A histidine on a loop of the target, a DUF4440 domain-containing protein from Actinomycetota, meets both chains of the antibody Fv reviewed here. All structures and outcomes are computed, and none comes from an assay.

Target sequence: MEWEELLELEHRGWRSLCDGTGADFYGRLMTENGVMVLAHGHVFHRQNVIDSLSEAPPWRTYEITEERIIPLSESSAVLVYRGRAYREGADPVFTALMSSVYVRRGTEWALAVYQQTPVLEAVT

Starting design: VH: QITLKESGPTLVKPTQTLTLTCTFSGFKLRISSLLISWIRQPPGKALEWLALIDWDDNQTNNPSLKSRLTVTKDTSKNQVVLTMTNMDPVDTATYYCARTSISGSFGYWGQGTLVTVSS VL: DIQMTQSPSSLSTSVGDRVTITCRASQGIQIFLAWYQQKPGKAPKLLIYEASILQSGVASRFSGSGSGTDFTFTISSLQPEDVATYFCQQVLIYPRTFGQGTKLEIK

Here is the predicted structure of the unmutated complex.
């Protein structure tokens, strides 16, 4: 399982949320039956993601830490990490433990599940 | 641009069932892609979220009213329908429908309809 | 349920003044907070979402800040048309809950 390839896809996803191209990026990356399980408790199917992300405000920047890969098969894996998103200022304004489930479709990886578990304890 | 409008009875007797309809205008989004909430506001009081219907027609209801509420979509009419059973005078309020955005906030609201529950 | 406590409950001040309204959540909600303006007889209007992002078409004199449990809404220079009741709302956990409101008047 190629760790660097999945992590690079995750970084590209976050960059697309920083430059306003997330609807296009995730629209191409997600499987037909893929879902996003977002921090505010809603499940977005692929078309809902495309329709909704075109209106999402961009983050200034982001951070991926504590990443690890959980292989599920020769053609599927889960990337688990801590994601942080920033606006103006030095502190993150959004923090979540993330699970991204990737499946291989031919020669390319596709995103089947994108889950945000919000970090609810107090932050500084 | 999306607009919403509530319609239904303005006077309901105690124990009756209230049916309110939210009708959409704004043809850039499919109704199946809309996430719709119902919210009410008793006169002079805070807003209270009642229920929502999601992309798959699943509903989530305020636990305090769970068994009384049903929300459905009718895509052929661009409508979402709220049904609330066993109305009581304490349910007197202005009822709104609103579109829930990807951020979870309510960016588009109907004008609201006052429903009075009395004998 | 997450309780949202607004302060003050009412405020009377002058045109041109800076207005500050606070909202506290009973548990952490990160940035999942919205601010609404409601004028008598009208539906609420979304002003700010995700704690600090202005909704499209909203005047730049409105701003929001905060994360976690403590949030602030500010009008940098009060205008006559800003007379309204202002509500915060948490948008993280169901049931969604609103603050009781702050009635803003001009003296």
């Amino acid at each position: 399982m190629e760790w660097e390839e999945l992590l690079e896809l995750e970084h590209r996803g976050w960059r697309s949320l920083c430059d306003g191209t997330g609807a296009d990026f995730y629209g191409r990356l997600m499987t037909e039956n893929g879902v996003m399980v977002l921090a505010h408790g809603h499940v977005f199917h692929r078309q809902n993601v495309i329709d909704s992300l075109s209106e999402a405000p961009p983050w200034r920047t982001y951070e991926i830490t504590e990443e690890r890969i959980i292989p599920l098969s020769e053609s599927s894996a889960v990337l688990v990490y801590r994601g942080r998103a920033y606006r103006e200022g030095a502190d993150p304004v959004f923090t979540a433990l993330m699970s991204s489930v990737y499946v291989r479709r031919g020669t390319e990886w596709a995103l089947a599940v994108y889950q945000q578990t919000p970090v609810l304890e107090a932050v500084t | 641009q999306i607009t919403l409008k509530e319609s239904g009875p303005t006077l309901v007797k105690p124990t009756q069932t209230l049916t309110l309809t939210c009708t959409f205008s704004g043809f850039k989004l499919r109704i199946s892609s809309l996430l719709i909430s119902w919210i009410r506001q008793p006169p002079g009081k805070a807003l209270e979220w009642l229920a929502l219907i999601d992309w798959d027609d699943n509903q989530t209801n305020n636990p305090s009213l769970k068994s009384r509420l049903t929300v459905t979509k009718d895509t052929s009419k661009n409508q979402v329908v709220l049904t609330m059973t066993n109305m009581d005078p304490v349910d007197t309020a202005t009822y709104y429908c609103a579109r829930t955005s990807i951020s979870g906030s309510f960016g588009y609201w109907g004008q609201g309809t006052l429903v009075t529950v009395s004998s | 349920d997450i309780q949202m406590t607004q302060s003050p409950s009412s405020l009377s001040t002058s045109v041109g003044d800076r207005v500050t309204i606070t909202c506290r959540a009973s548990q952490g909600i990160q940035i999942f907070l919205a601010w609404y303006q409601q004028k008598p007889g009208k539906a609420p209007k979304l002003l700010i979402y995700e704690a600090s992002i202005l909704q499209s078409g909203v005047a730049s004199r409105f701003s929001g800040s905060g994360s976690g449990t403590d949030f602030t809404f500010t009008i940098s220079s009060l205008q006559p048309e800003d007379v309204a009741t202002y509500f915060c709302q948490q948008v993280l956990i169901y049931p969604r809950t609103f603050g009781q409101g702050t009635k803003l008047e001009i003296k």

Numbering is sequential along each chain, and antibody residues are marked heavy or light. The histidine is target His40, which touches light Phe32 and forms hydrogen bonds with heavy Ile102 and light Arg96. From there the heavy chain extends over the target strand bearing His42 and Phe44 to the helix bearing Asn48 and Ser52. The light chain covers target Trp59, Arg87, Val93, Phe94, Pro118 and Leu120.

The first step, heavy S33Q in CDR-H1, leaves predicted binding about the same. Serine grazes target Asn48 and Asp51, and the longer glutamine only brushes Asn48, finding no firm partner for its amide. The starting design stays.

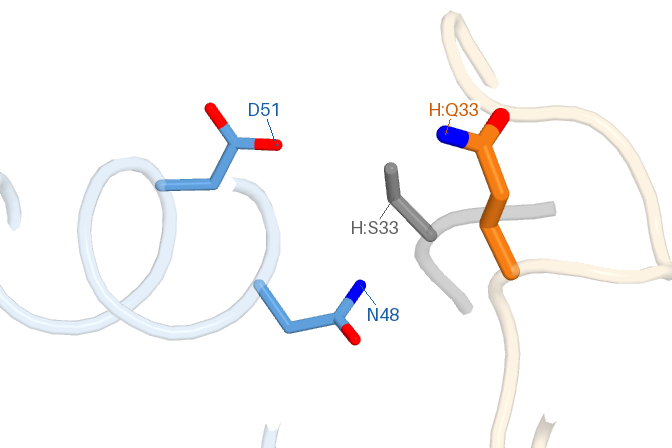
Heavy S33Q is shown with the old side chain in gray, the new one in orange, and target Asn48 and Asp51 in blue. Here and below, any dashes link polar atoms that lie close in one sampled model; some don't hold up in repeat predictions, and the text doesn't count them.

With light I31F in CDR-L1, the design is expected to be a far stronger binder. Isoleucine rests against target Trp59 and Val93, and phenylalanine keeps both while reaching Phe94. The broad ring probably fills this aromatic patch more completely, enough to outweigh the hydrogen bonds that light Glu50 and light Ser52 lose with target Arg87. This becomes the best design so far.

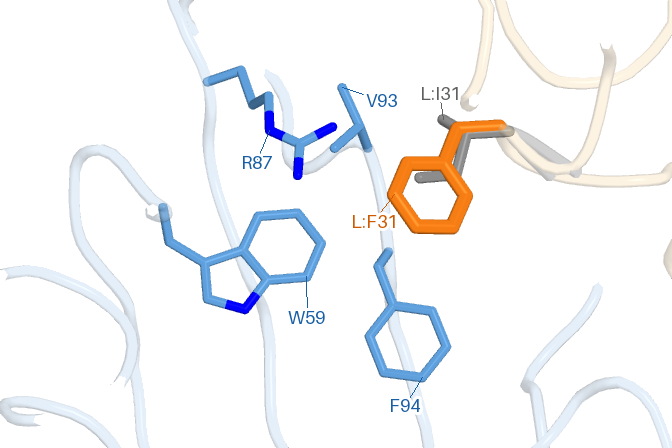
Light I31F is shown with target Trp59, Arg87, Val93 and Phe94.

Heavy I102V in CDR-H3 makes little difference to predicted binding. Isoleucine contacts target Leu38, Phe44 and Ser52 and makes a backbone hydrogen bond to His40. Valine, one carbon shorter, retains only Ser52, and light Tyr49 also leaves target Pro57. The contacts do not explain why these losses cost so little. The swap is not kept.

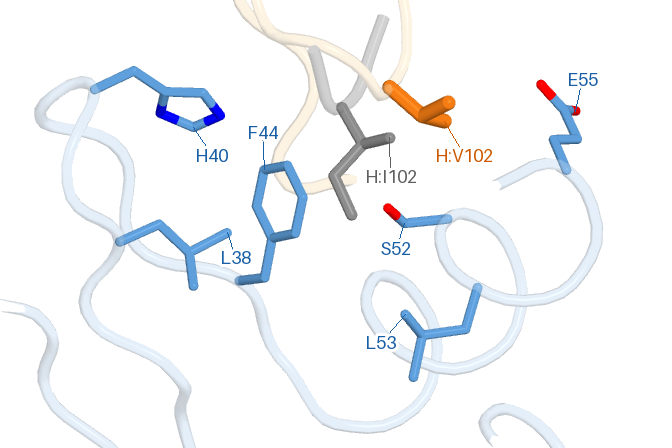
Heavy I102V appears among target Leu38, His40, Phe44, Ser52, Leu53 and Glu55.

The next step, heavy L35I + heavy I102F, gives a design predicted to bind more tightly. In CDR-H1, heavy Ile35 keeps the leucine's contact with target His42 and adds Phe44. Heavy Phe102 preserves the isoleucine's contacts and extends to Val49 and Leu53 on the target helix. Elsewhere, light Gln30 settles against target Thr95, heavy Trp55 leaves Phe44, and heavy Asp56 loses its hydrogen bond to His45. Fuller burial of the nonpolar surface between strand and helix is a plausible cause, though neither swap is tested alone. Both are carried forward.

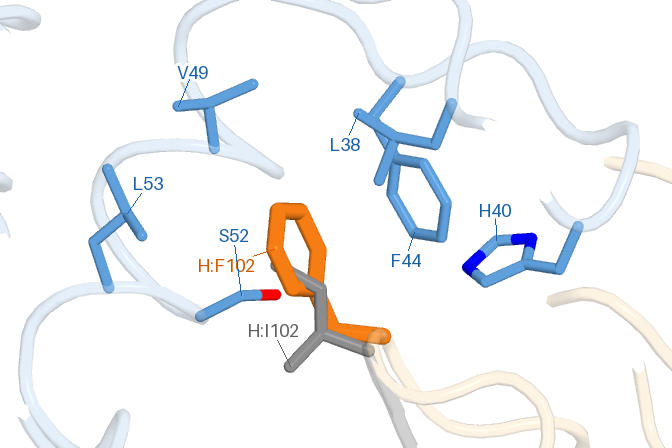
Heavy I102F is drawn with target Leu38, His40, Phe44, Val49, Ser52 and Leu53.

After light L92N in CDR-L3, the antibody is predicted to bind far more weakly. Leucine lies against target Pro118 and Leu120, whereas the asparagine variant cannot be placed reliably on the target, so its contacts are unknown. A polar amide is probably a poor match for these nonpolar partners, despite its similar size. Leucine stays.

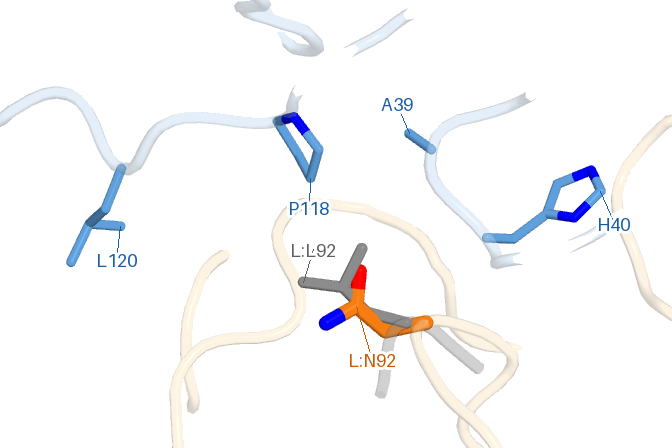
Light L92N is shown with target Ala39, His40, Pro118 and Leu120.

Heavy S33Y is expected to bind about as well as the best design so far. Where serine skims target Asn48, tyrosine leans on His45 and makes a backbone hydrogen bond to Asn48. Added contacts need not improve a design, and the glutamine and tyrosine results together suggest that this position is peripheral. Serine is retained.

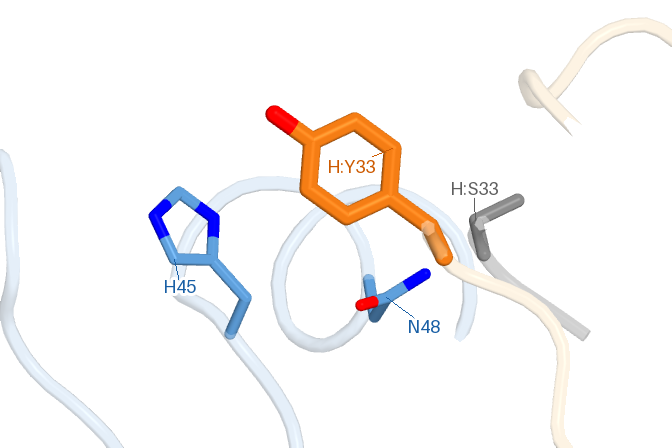
Heavy S33Y appears beside target His45 and Asn48.

Combining heavy F102G + light R96W yields what is expected to be a much weaker binder. Glycine keeps the backbone hydrogen bond to target His40 but has no side chain to cover Leu38, Phe44, Val49, Ser52 and Leu53. In CDR-L3, tryptophan trades the arginine's hydrogen bond to the target His40 backbone for contact with His42. Nearby heavy-chain contacts also rearrange, with both gains and losses. Uncovering the nonpolar surface and removing the arginine could each be costly, and this step cannot separate them. Both swaps are dropped.

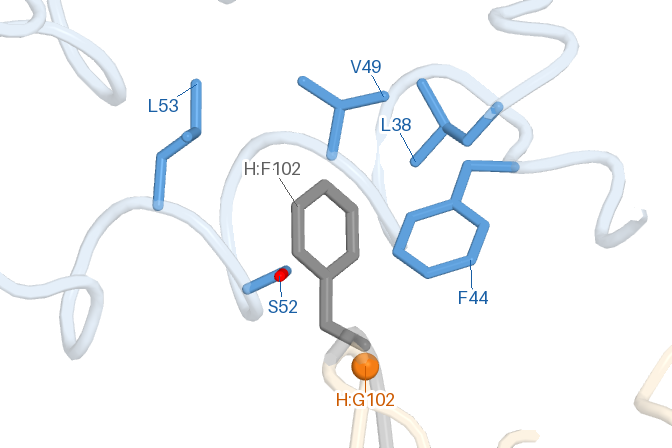
Heavy F102G is shown with target Leu38, Phe44, Val49, Ser52 and Leu53.

Light G28K in CDR-L1 leaves expected binding essentially unchanged. Glycine forms a hydrogen bond with target Glu121, backbone to backbone, while lysine lies along that residue and forms a salt bridge. The charge pair may only repay the lost bond and the cost of ordering a flexible side chain. Glycine remains.

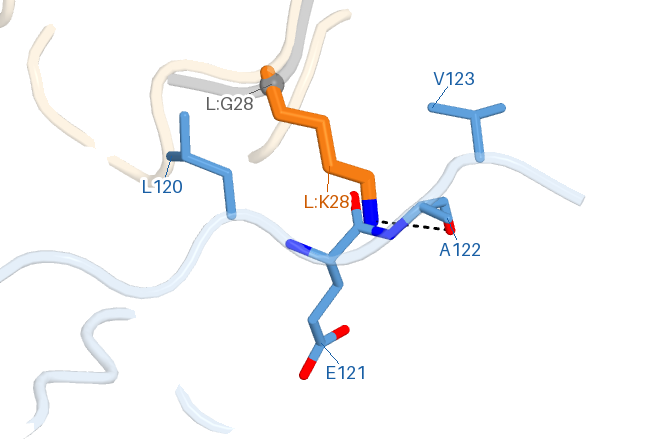
Light G28K is drawn near target Leu120, Glu121, Ala122 and Val123.

With light E50L + light L92K, the design is predicted to bind much more weakly. The swaps remove the CDR-L2 salt bridge to target Arg87 and put a charge where leucine meets target Pro118 and Leu120. No trustworthy arrangement of the complex emerges. Given the asparagine result, losing light Leu92 may be enough to explain this, which leaves the salt bridge's own value unknown. Neither swap is adopted.

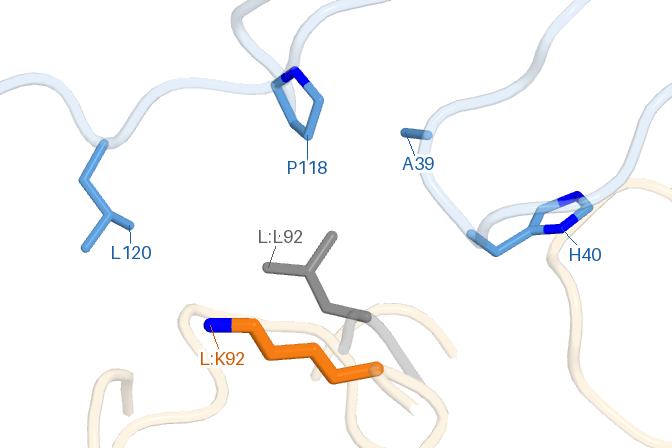
Light L92K appears with target Ala39, His40, Pro118 and Leu120.

The pair heavy G104L + light F32Y has no clear effect on predicted binding. In CDR-H3, glycine hardly reaches target His40, whereas leucine presses against His40 and His42. In CDR-L1, tyrosine keeps the phenylalanine's contact with target His40 but gives up Ala39 and Phe94. Among other shifts, heavy Asp56 regains its bond to target His45 and heavy Phe102 leaves Leu38. Gains and losses may cancel, and the best design so far stands.

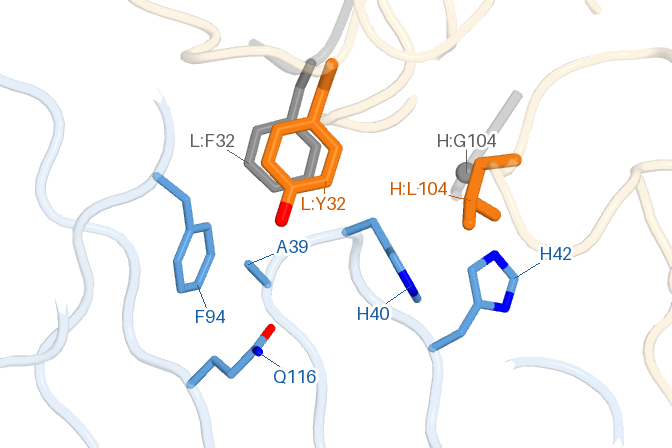
Light F32Y and heavy G104L are shown with target Ala39, His40, His42, Phe94 and Gln116.

Heavy I35D is expected to be neither a stronger nor a weaker binder. Isoleucine sits against target His42 and Phe44, while aspartate only grazes His42. Some neighbouring contacts vanish, but others form and may compensate, including heavy Thr100 against target His42. This tolerance hints that heavy Phe102 supplies more of the earlier paired gain, without proving it. Isoleucine is kept.

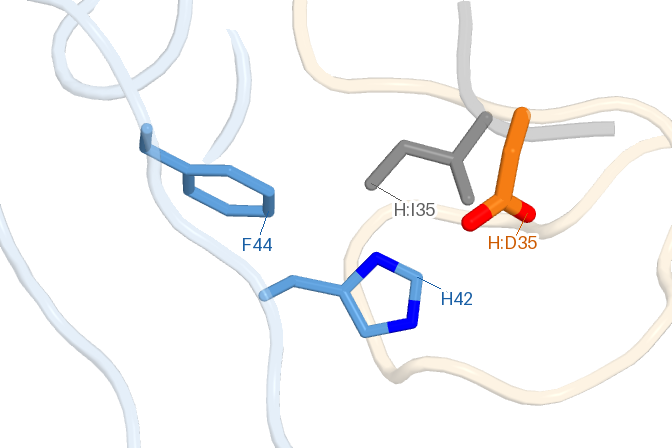
Heavy I35D is drawn beside target His42 and Phe44.

Light R96P produces a design predicted to bind far more weakly. Arginine donates a hydrogen bond to the backbone of target His40, while proline makes no lasting contact with the target. Proline also restricts its own backbone and may reshape CDR-L3. With no second swap involved, the result points to a need for the arginine, which stays.

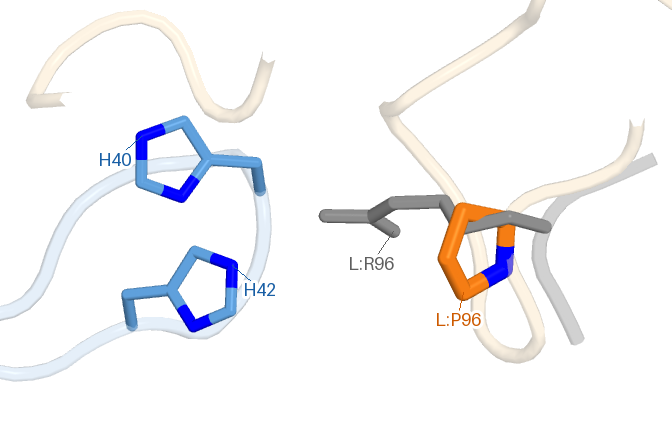
Light R96P is shown with target His40 and His42.

The step light F31I + light Y94F is expected to give a weaker binder. Returning to isoleucine keeps target Trp59 and Val93 in reach but loses Phe94 and a backbone hydrogen bond with Val93. In CDR-L3, phenylalanine touches target Gly41 and His42 but lacks the hydroxyl for the tyrosine's hydrogen bond to His42. A new salt bridge from heavy Arg99 to target Glu55 does not make up the difference. The earlier light I31F result makes the reversal a likely contributor, while the hydroxyl's share is unresolved. Both swaps are discarded.

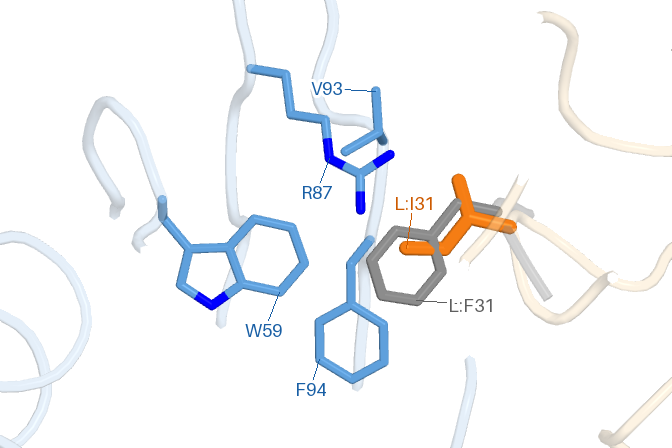
Light F31I appears among target Trp59, Arg87, Val93 and Phe94.

With light R96Y, the antibody is expected to be a far weaker binder. Tyrosine preserves the hydrogen bond to the target His40 backbone and also rests against His42 and bonds to it, so the contacts do not account for the loss. Taken with the proline and tryptophan variants, this suggests that arginine offers something more, perhaps its charge or its slender, flexible shape. The swap is rejected.

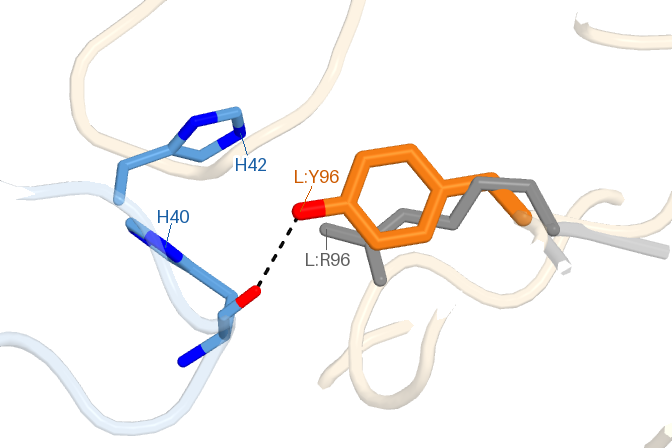
Light R96Y is drawn with target His40 and His42.

Heavy W55L in CDR-H2 is predicted to bind more tightly. Tryptophan contacts target Val43 and His45 and donates a hydrogen bond to the Val43 backbone. Leucine gives up Val43 and nestles against Phe44, His45 and Asn48. Heavy Asp56 recovers its hydrogen bond to target His45, while light Thr69 loses touch with Val123. The smaller side chain may fit more easily where strand meets helix and leave its neighbour room to bond. The swap is kept.

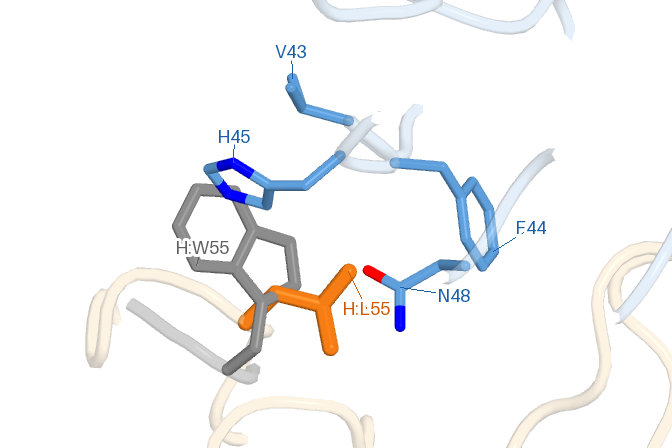
Heavy W55L is shown with target Val43, Phe44, His45 and Asn48.

The best design overall carries heavy L35I + heavy W55L + heavy I102F + light I31F. It is predicted to bind far more tightly than the starting design, and its interface is modelled with confidence.

Final design: VH: QITLKESGPTLVKPTQTLTLTCTFSGFKLRISSLIISWIRQPPGKALEWLALIDLDDNQTNNPSLKSRLTVTKDTSKNQVVLTMTNMDPVDTATYYCARTSFSGSFGYWGQGTLVTVSS VL: DIQMTQSPSSLSTSVGDRVTITCRASQGIQFFLAWYQQKPGKAPKLLIYEASILQSGVASRFSGSGSGTDFTFTISSLQPEDVATYFCQQVLIYPRTFGQGTKLEIK

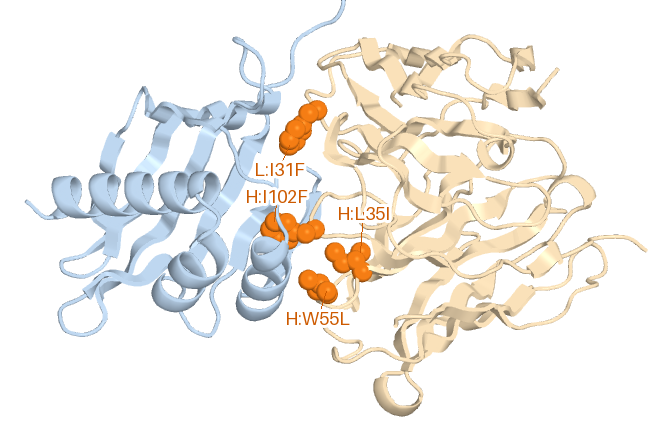
The whole final complex shows the target in pale blue, the binder in pale orange, and the side chains that differ from the start as orange spheres.

Against this target, the predictions favor well-fitted nonpolar side chains around a polar centre at His40 and His42. They favor light Phe31 on target Trp59, Val93 and Phe94, light Leu92 on target Pro118 and Leu120, and the compact heavy Leu55 on target Phe44, His45 and Asn48. Heavy Phe102 appears to suit the surface between strand and helix, although its support comes from paired swaps. At the centre, light Arg96 is preferred to every replacement tried. Light Tyr94 and light Glu50 are reasonable to retain for their bonds to target His42 and Arg87, but neither is tested alone.

The predictions disfavor polar or charged replacements for light Leu92, aromatic residues or proline in place of light Arg96, and probably stripping away the side chain of heavy Phe102. Heavy positions 33 and 35 and light position 28 tolerate the single swaps tried without benefiting, so an extra hydrogen bond or salt bridge is not by itself a reason to expect tighter binding.